# Antibody variants against silkworm TDRD12

The starting design is an antibody Fv that sits across strands and loops of the putative ATP-dependent RNA helicase TDRD12 from Bombyx mori.

Target sequence: LSKPKICWSQNKNTVKLKILIAGIEDYKLKIEDRAVAFSANHCDVEYGFKLELYGVVDVNKSRHSNKGQYVLVTMTKLMCRNWLALT

Starting design: VH: QVQLVQSGAEVKKPGASVKVSCKAFGYTFTGHWMHWVRQAPGQGLEWVGWINPNEGITKYAQKFQGRVTMTRDTSISTAYMELSRLRSDDTAVYYCARWEYDWSFGAFDVWGQGTMVTVSS VL: DIQMTQSPSSVSASVGDRVTIACRASQDISSNLNWYQQRPGKAPQLLIYASSSLQSGVPSRFSGSGSGTDFTLTINSLQPEDFATYYCQQYDWFPYTFGGGTKLEIK

Folding the sequences together gives this model.
């Protein structure tokens, strides 16, 4: 199971995660209170990861989208403060 | 100034192929993905495909799969689109367009001037 | 694929008029919506990105609004150079898709 490259950024309200797989058509993404899980088959390679997050997110105000060059995960923090790390 | 300059108009017969070029100026060519979009006379915009100029990886719209090939030459900052087995309904203006993006947005911020390809029997 | 429906398909207006153009997405695209202007015989040009942000050099008479599925482009006090075709485009979910266009004609 290959782990895709990821990068992330934040502000006090939001954590954004880029999953660097270009041209992906199908994937599964699950956002939980303190975890995010990803899986996909792309170009005959199985990709996946599960991250335990540093802080708690509001699942109902979190979303993901396929930006073409990457998958963007936007997670709304439950407590509006900067995290020291992604995980 | 950032610009995309395309090759000149082409007139082709059905069954032939055409290769359109798009030369980039004023930015790092490999730093942005290049898309191709076409527009038949009097019609709207139709996405054809993209190329990652850095790696050469491509993706095409399903209707063009098997007939379109996108390539690039990074040494001259030029992207190419080749369409084969031309039909009269491939008559269109073909645009290259740069995809500009940041964390929260993306857009075709720079377009080539367009290349008219006329397929006449 | 996400379907983008523009309305009206054409509109006639006079210089100085206010015009509103609508774009509807077949699913929630948040604010991931662009507007392009295409003058006759020219390539499209980016007008508005992220639903409501004006591209550099675009006059303030243009404005965009909307989120979710319903979006509008408004042109206040039309000028002669604004007679063009306008396209919306979503970038929430690949492949990116365009609306069918709205042609703005001089009355």
């Amino acid at each position: 199971l290959s782990k895709p490259k990821i990068c992330w950024s934040q502000n006090k309200n939001t954590v954004k995660l880029k999953i660097l797989i270009a041209g992906i058509e199908d994937y599964k993404l699950k956002i939980e209170d303190r975890a995010v899980a990803f899986s996909a088959n792309h170009c005959d390679v199985e990709y996946g990861f599960k991250l335990e997050l540093y802080g708690v997110v509001d699942v109902n105000k979190s979303r993901h989208s396929n930006k073409g060059q990457y998958v963007l995960v936007t997670m709304t923090k439950l407590m509006c403060r900067n995290w020291l790390a992604l995980t | 100034q950032v610009q995309l300059v395309q090759s000149g108009a082409e007139v082709k017969k059905p069954g032939a192929s055409v290769k359109v070029s798009c030369k980039a100026f004023g930015y790092t060519f490999t730093g942005h993905w290049m898309h191709w979009v076409r527009q038949a006379p009097g019609q709207g915009l139709e996405w054809v495909g993209w190329i990652n100029p850095n790696e050469g990886i491509t993706k095409y719209a399903q209707k063009f799969q098997g007939r379109v090939t996108m390539t690039r030459d990074t040494s001259i900052s030029t992207a190419y689109m080749e369409l084969s087995r031309l039909r009269s309904d491939d008559t269109a203006v073909y645009y290259c367009a740069r995809w500009e993006y940041d964390w929260s947005f993306g857009a075709f911020d720079v377009w080539g001037q367009g290349t008219m390809v006329t397929v006449s029997s | 694929d996400i379907q983008m429906t523009q309305s009206p398909s054409s509109v006639s207006a006079s210089v100085g008029d206010r015009v509103t153009i609508a774009c509807r997405a077949s699913q929630d695209i948040s604010s991931n919506l662009n507007w392009y202007q295409q003058r006759p015989g020219k390539a499209p040009q980016l007008l508005i990105y992220a639903s409501s942000s004006l591209q550099s050099g675009v006059p303030s008479r243009f404005s965009g609004s909307g989120s979710g599925t319903d979006f509008t482009l408004t042109i206040n006090s039309l000028q002669p150079e604004d007679f063009a075709t306008y396209y919306c485009q979503q970038y929430d979910w690949f492949p990116y898709t365009f609306g069918g266009g709205t042609k703005l004609e001089i009355k």

HC and LC mark the binder's heavy and light chains, each numbered sequentially rather than by an antibody scheme. HC Trp33, Trp50 and Lys59 meet the target loop at Ala22 to Glu25, while HC Trp103 lies across the strands. LC CDR-L3 follows the target from Arg63 to Gly68. All structures here are models, and every outcome is computed from them rather than measured.

## 1. LC p.Trp93Gln

This CDR-L3 edit ranks worse than the start and is dropped. The tryptophan rests against target Tyr27, His64, Ser65 and Asn66, whereas the glutamine design cannot be placed reliably. A smaller, polar side chain probably cannot replace that broad ring surface.

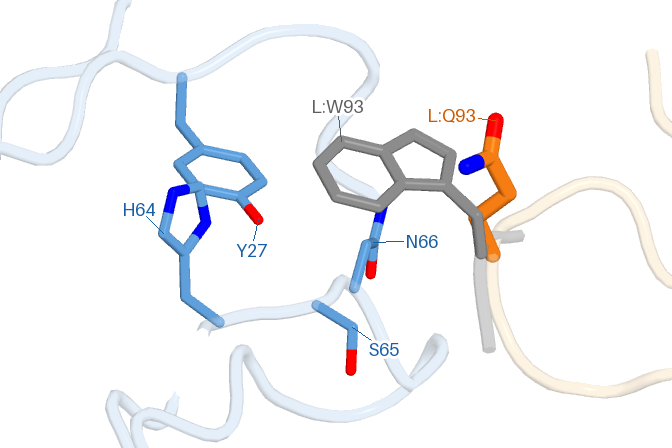
LC p.Trp93Gln, with the old side chain gray, the new one orange, and target Tyr27, His64, Ser65 and Asn66 blue. Throughout, dashed lines are the polar contacts of just the one model drawn; the text goes by what most predictions agree on, which may be fewer bonds.

## 2. HC p.Ile57Tyr

Predicted affinity increases greatly with this CDR-H2 edit, making it the best design so far. Isoleucine makes no lasting target contact, but tyrosine lies against target Ala22 and hydrogen-bonds to its backbone. HC Lys59 also gains a bond to the backbone of target Gly23. The longer side chain seems to help secure this loop.

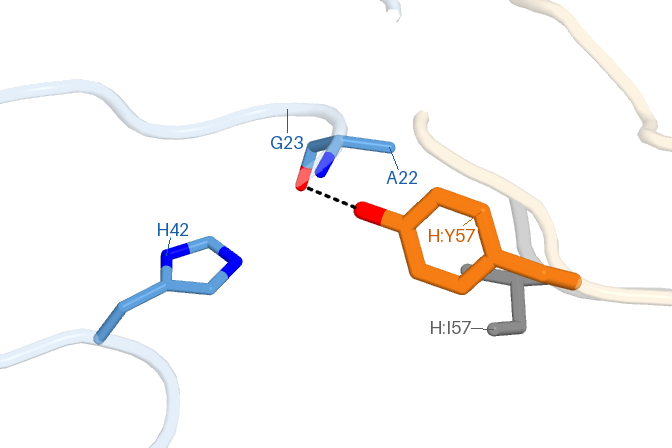
HC p.Ile57Tyr with target Ala22, Gly23 and His42.

## 3. HC p.Tyr101Gln

Glutamine at this CDR-H3 position is computed to be strongly unfavorable and is not kept. Tyrosine's packing against target Gln69 gives way to a hydrogen bond with it and contact with target Tyr70. Meanwhile, HC Trp50 and Tyr57 lose contacts along the target's Ala22 loop, which may outweigh gains elsewhere.

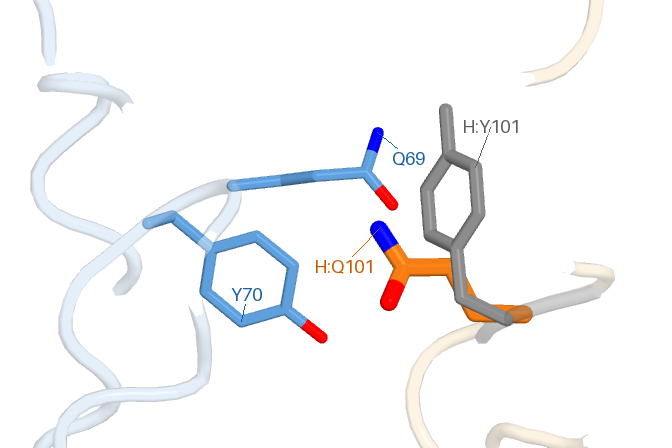
HC p.Tyr101Gln with target Gln69 and Tyr70.

## 4. LC p.Phe94Tyr

Adding a hydroxyl to this CDR-L3 ring is expected to hurt greatly, so phenylalanine stays. It pairs backbone to backbone with target Asn66 and nestles against Asn66 and Gly68. With tyrosine, the binder's placement becomes uncertain, suggesting little tolerance for extra length or polarity.

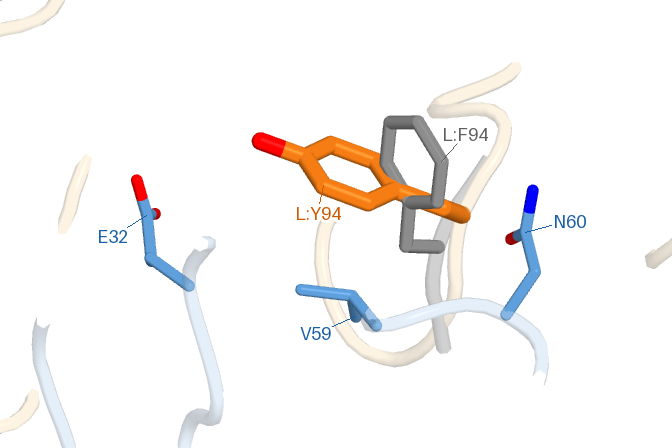
LC p.Phe94Tyr with target Glu32, Val59 and Asn60, the old binder overlaid on the new pose.

## 5. HC p.Tyr101Glu

With glutamate in CDR-H3, this design ranks better than design 2 and becomes the best design so far. The side chain gives up packing on target Gln69 to touch and hydrogen-bond with target Tyr70. Similarly sized glutamine also touches Tyr70 yet fares poorly, so the benefit probably comes from the charge or the different hydrogen-bond partner.

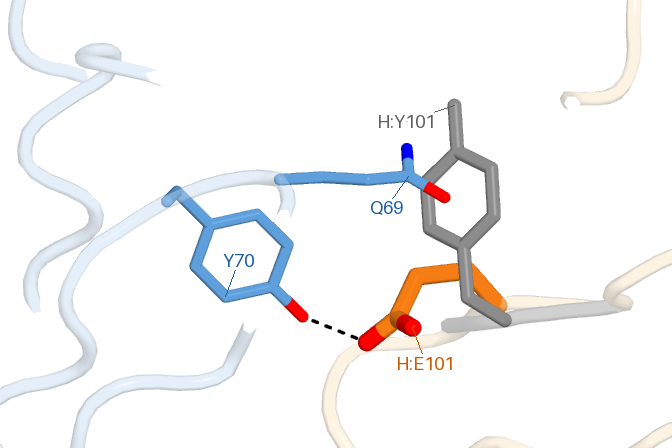
HC p.Tyr101Glu with target Gln69 and Tyr70.

## 6. LC p.Phe94Lys

Predicted affinity decreases sharply with lysine at this CDR-L3 site, and the edit is dropped. Phenylalanine's fit against target Asn66 and Gly68 gives way to an unreliable model of the complex. Together with the tyrosine result, this suggests a preference for a wholly nonpolar ring.

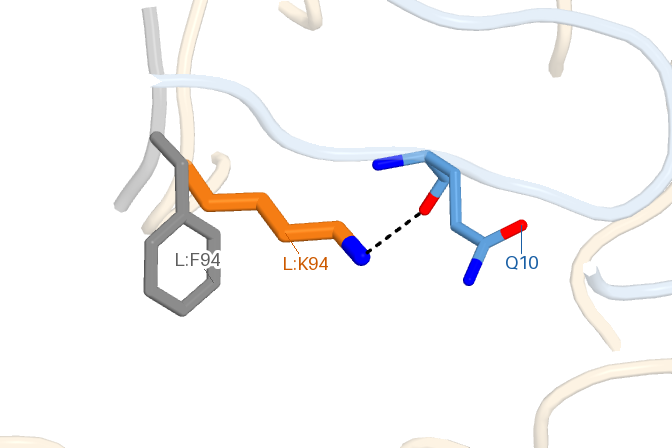
LC p.Phe94Lys with target Gln10, the old binder overlaid on the new pose.

## 7. LC p.Asp92Pro

This CDR-L3 edit ranks far worse, so aspartate remains. It forms a salt bridge with target Arg63, while the proline design finds no convincing position. Proline removes the charge and constrains the backbone, and either effect could be responsible.

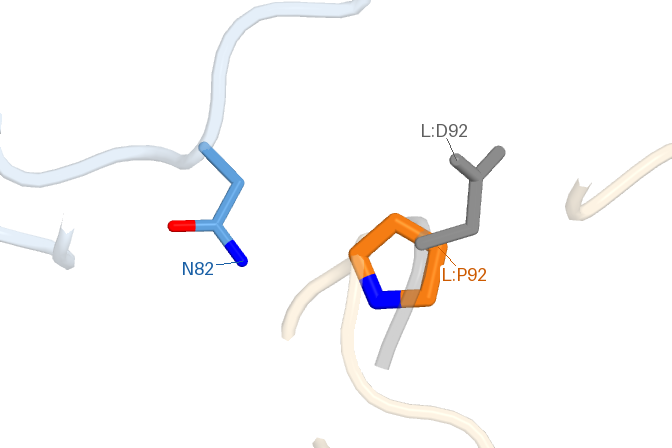
LC p.Asp92Pro with target Asn82, the old binder overlaid on the new pose.

## 8. LC p.Asn32His

Histidine in CDR-L1 leaves predicted affinity about the same and is not carried forward. It retains asparagine's hydrogen bond to target Lys67 and adds packing against that residue. Contacts elsewhere are both gained and lost, and the changes may cancel.

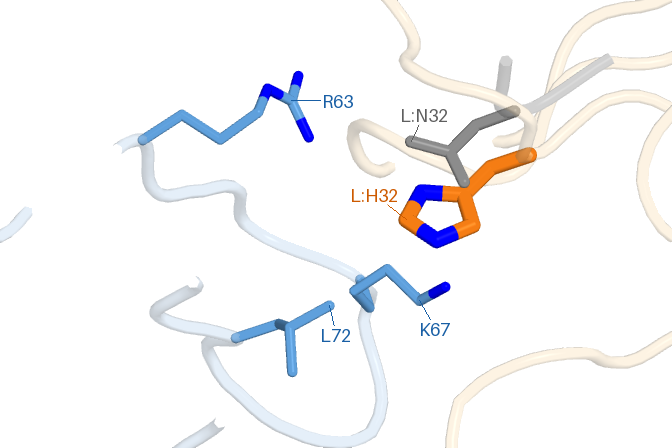
LC p.Asn32His with target Arg63, Lys67 and Leu72.

## 9. LC p.Asn32Tyr

Tyrosine at the same position is expected to help, and this replaces design 5 as the best design so far. The hydrogen bond to target Lys67 is exchanged for packing against both Lys67 and Leu72. HC Trp103 gains backbone hydrogen bonds to target Lys18 and Tyr70, but does so with histidine too. Reaching hydrophobic Leu72 is therefore a likelier explanation.

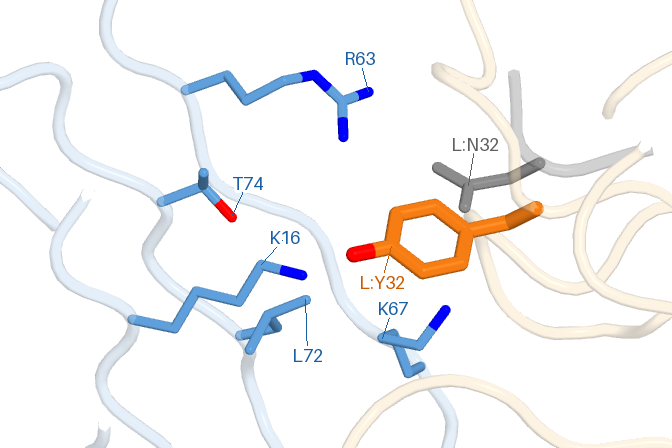
LC p.Asn32Tyr with target Lys16, Arg63, Lys67, Leu72 and Thr74.

## 10. HC p.Ser104Tyr

This CDR-H3 edit is computed to be roughly neutral and is set aside. Serine hydrogen-bonds to target Lys16 and touches Leu72, while tyrosine leans on both without the bond. The added surface may just offset the lost polar interaction.

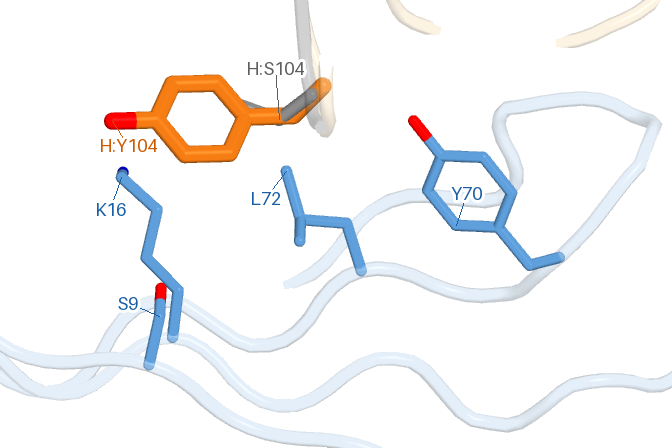
HC p.Ser104Tyr with target Ser9, Lys16, Tyr70 and Leu72.

## 11. HC p.Ser104Asp

Aspartate here is computed to be favorable, giving a new best design so far. It keeps the contact with target Leu72 and replaces serine's hydrogen bond to target Lys16 with a salt bridge. No other contacts change, so charge pairing is the likely cause.

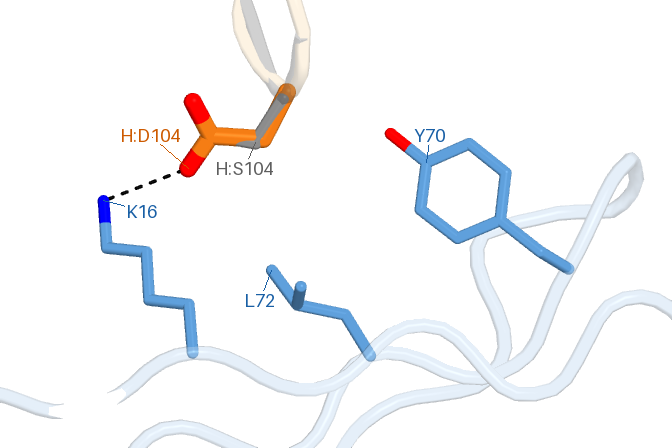
HC p.Ser104Asp with target Lys16, Tyr70 and Leu72.

## 12. HC p.Trp99Leu

Leucine at this CDR-H3 position ranks far worse and is dropped. Tryptophan only grazes target Gln69 and leucine packs against it, so the local contacts do not explain the result. The large ring may support the loop's shape: without it, HC Trp103 loses its backbone bond to target Lys18, and HC Asp104 leaves target Leu72.

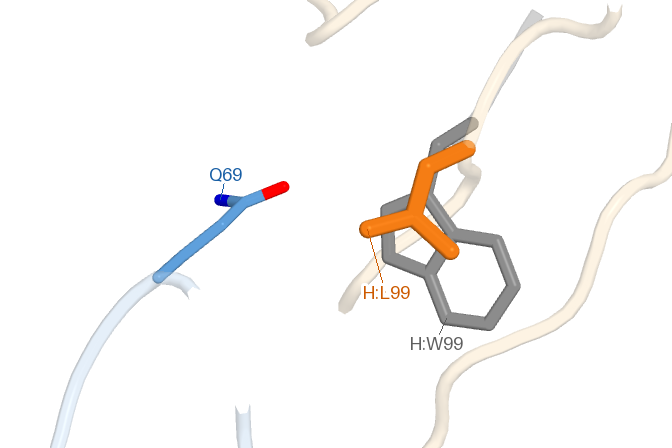
HC p.Trp99Leu with target Gln69.

## 13. HC p.Trp33Leu

Predicted affinity decreases with this CDR-H1 edit, so tryptophan stays. Its ring spans target Ala22 and Gln69, while leucine reaches only Gln69. HC Tyr57 also loses its packing on Ala22, suggesting that a large side chain helps hold both target loops against the binder.

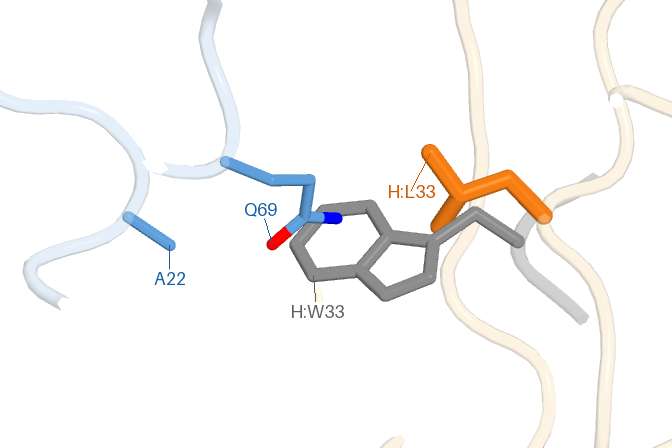
HC p.Trp33Leu with target Ala22 and Gln69.

## 14. LC p.Ser30Tyr

This CDR-L1 edit ranks about level with the best design so far and is not kept. Both side chains rest against target Arg63. LC Asp92 gains a salt bridge to target Lys67, perhaps balanced by HC Asp104 and LC Tyr32 losing touch with target Leu72.

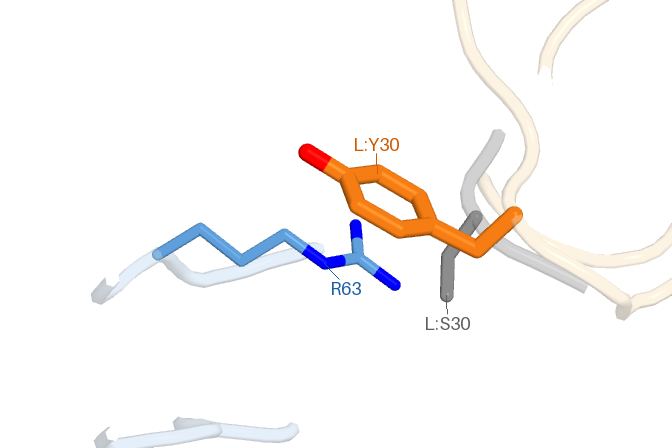
LC p.Ser30Tyr with target Arg63.

## What the target wants

Design 11 is the best overall and ranks far better than the start. It carries HC p.Ile57Tyr, HC p.Tyr101Glu, HC p.Ser104Asp and LC p.Asn32Tyr, and its interface is modeled with confidence.

Final design: VH: QVQLVQSGAEVKKPGASVKVSCKAFGYTFTGHWMHWVRQAPGQGLEWVGWINPNEGYTKYAQKFQGRVTMTRDTSISTAYMELSRLRSDDTAVYYCARWEEDWDFGAFDVWGQGTMVTVSS VL: DIQMTQSPSSVSASVGDRVTIACRASQDISSYLNWYQQRPGKAPQLLIYASSSLQSGVPSRFSGSGSGTDFTLTINSLQPEDFATYYCQQYDWFPYTFGGGTKLEIK

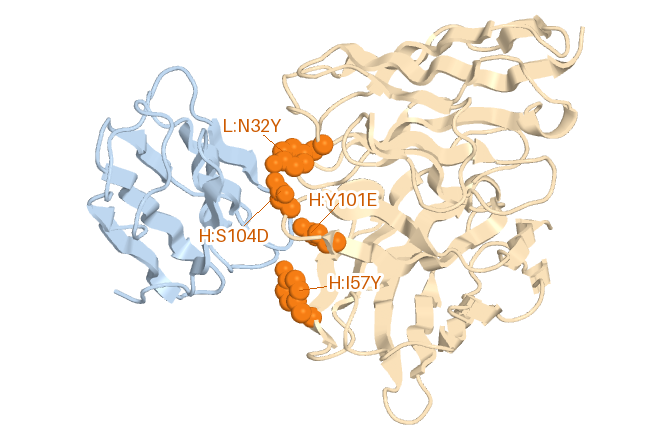
The whole final complex, with the target pale blue, the binder pale orange, and side chains that differ from the start as orange spheres.

The predictions favor large aromatic side chains at several sites: HC Trp33 and Tyr57 at target Ala22, LC Tyr32 at target Lys67 and Leu72, and LC Trp93 and Phe94 along target Ser65 to Gly68. HC Trp103 covers the strands, although no edit tests it. They also favor acidic residues with specific partners: HC Asp104 with target Lys16, LC Asp92 with target Arg63, and HC Glu101 with target Tyr70.

The predictions argue against shrinking HC Trp33, HC Trp99 or LC Trp93, giving LC position 94 a polar or charged tip, and placing proline at LC 92 or glutamine at HC 101. Tyrosine's extra bulk at HC 104 or LC 30 brings no predicted gain.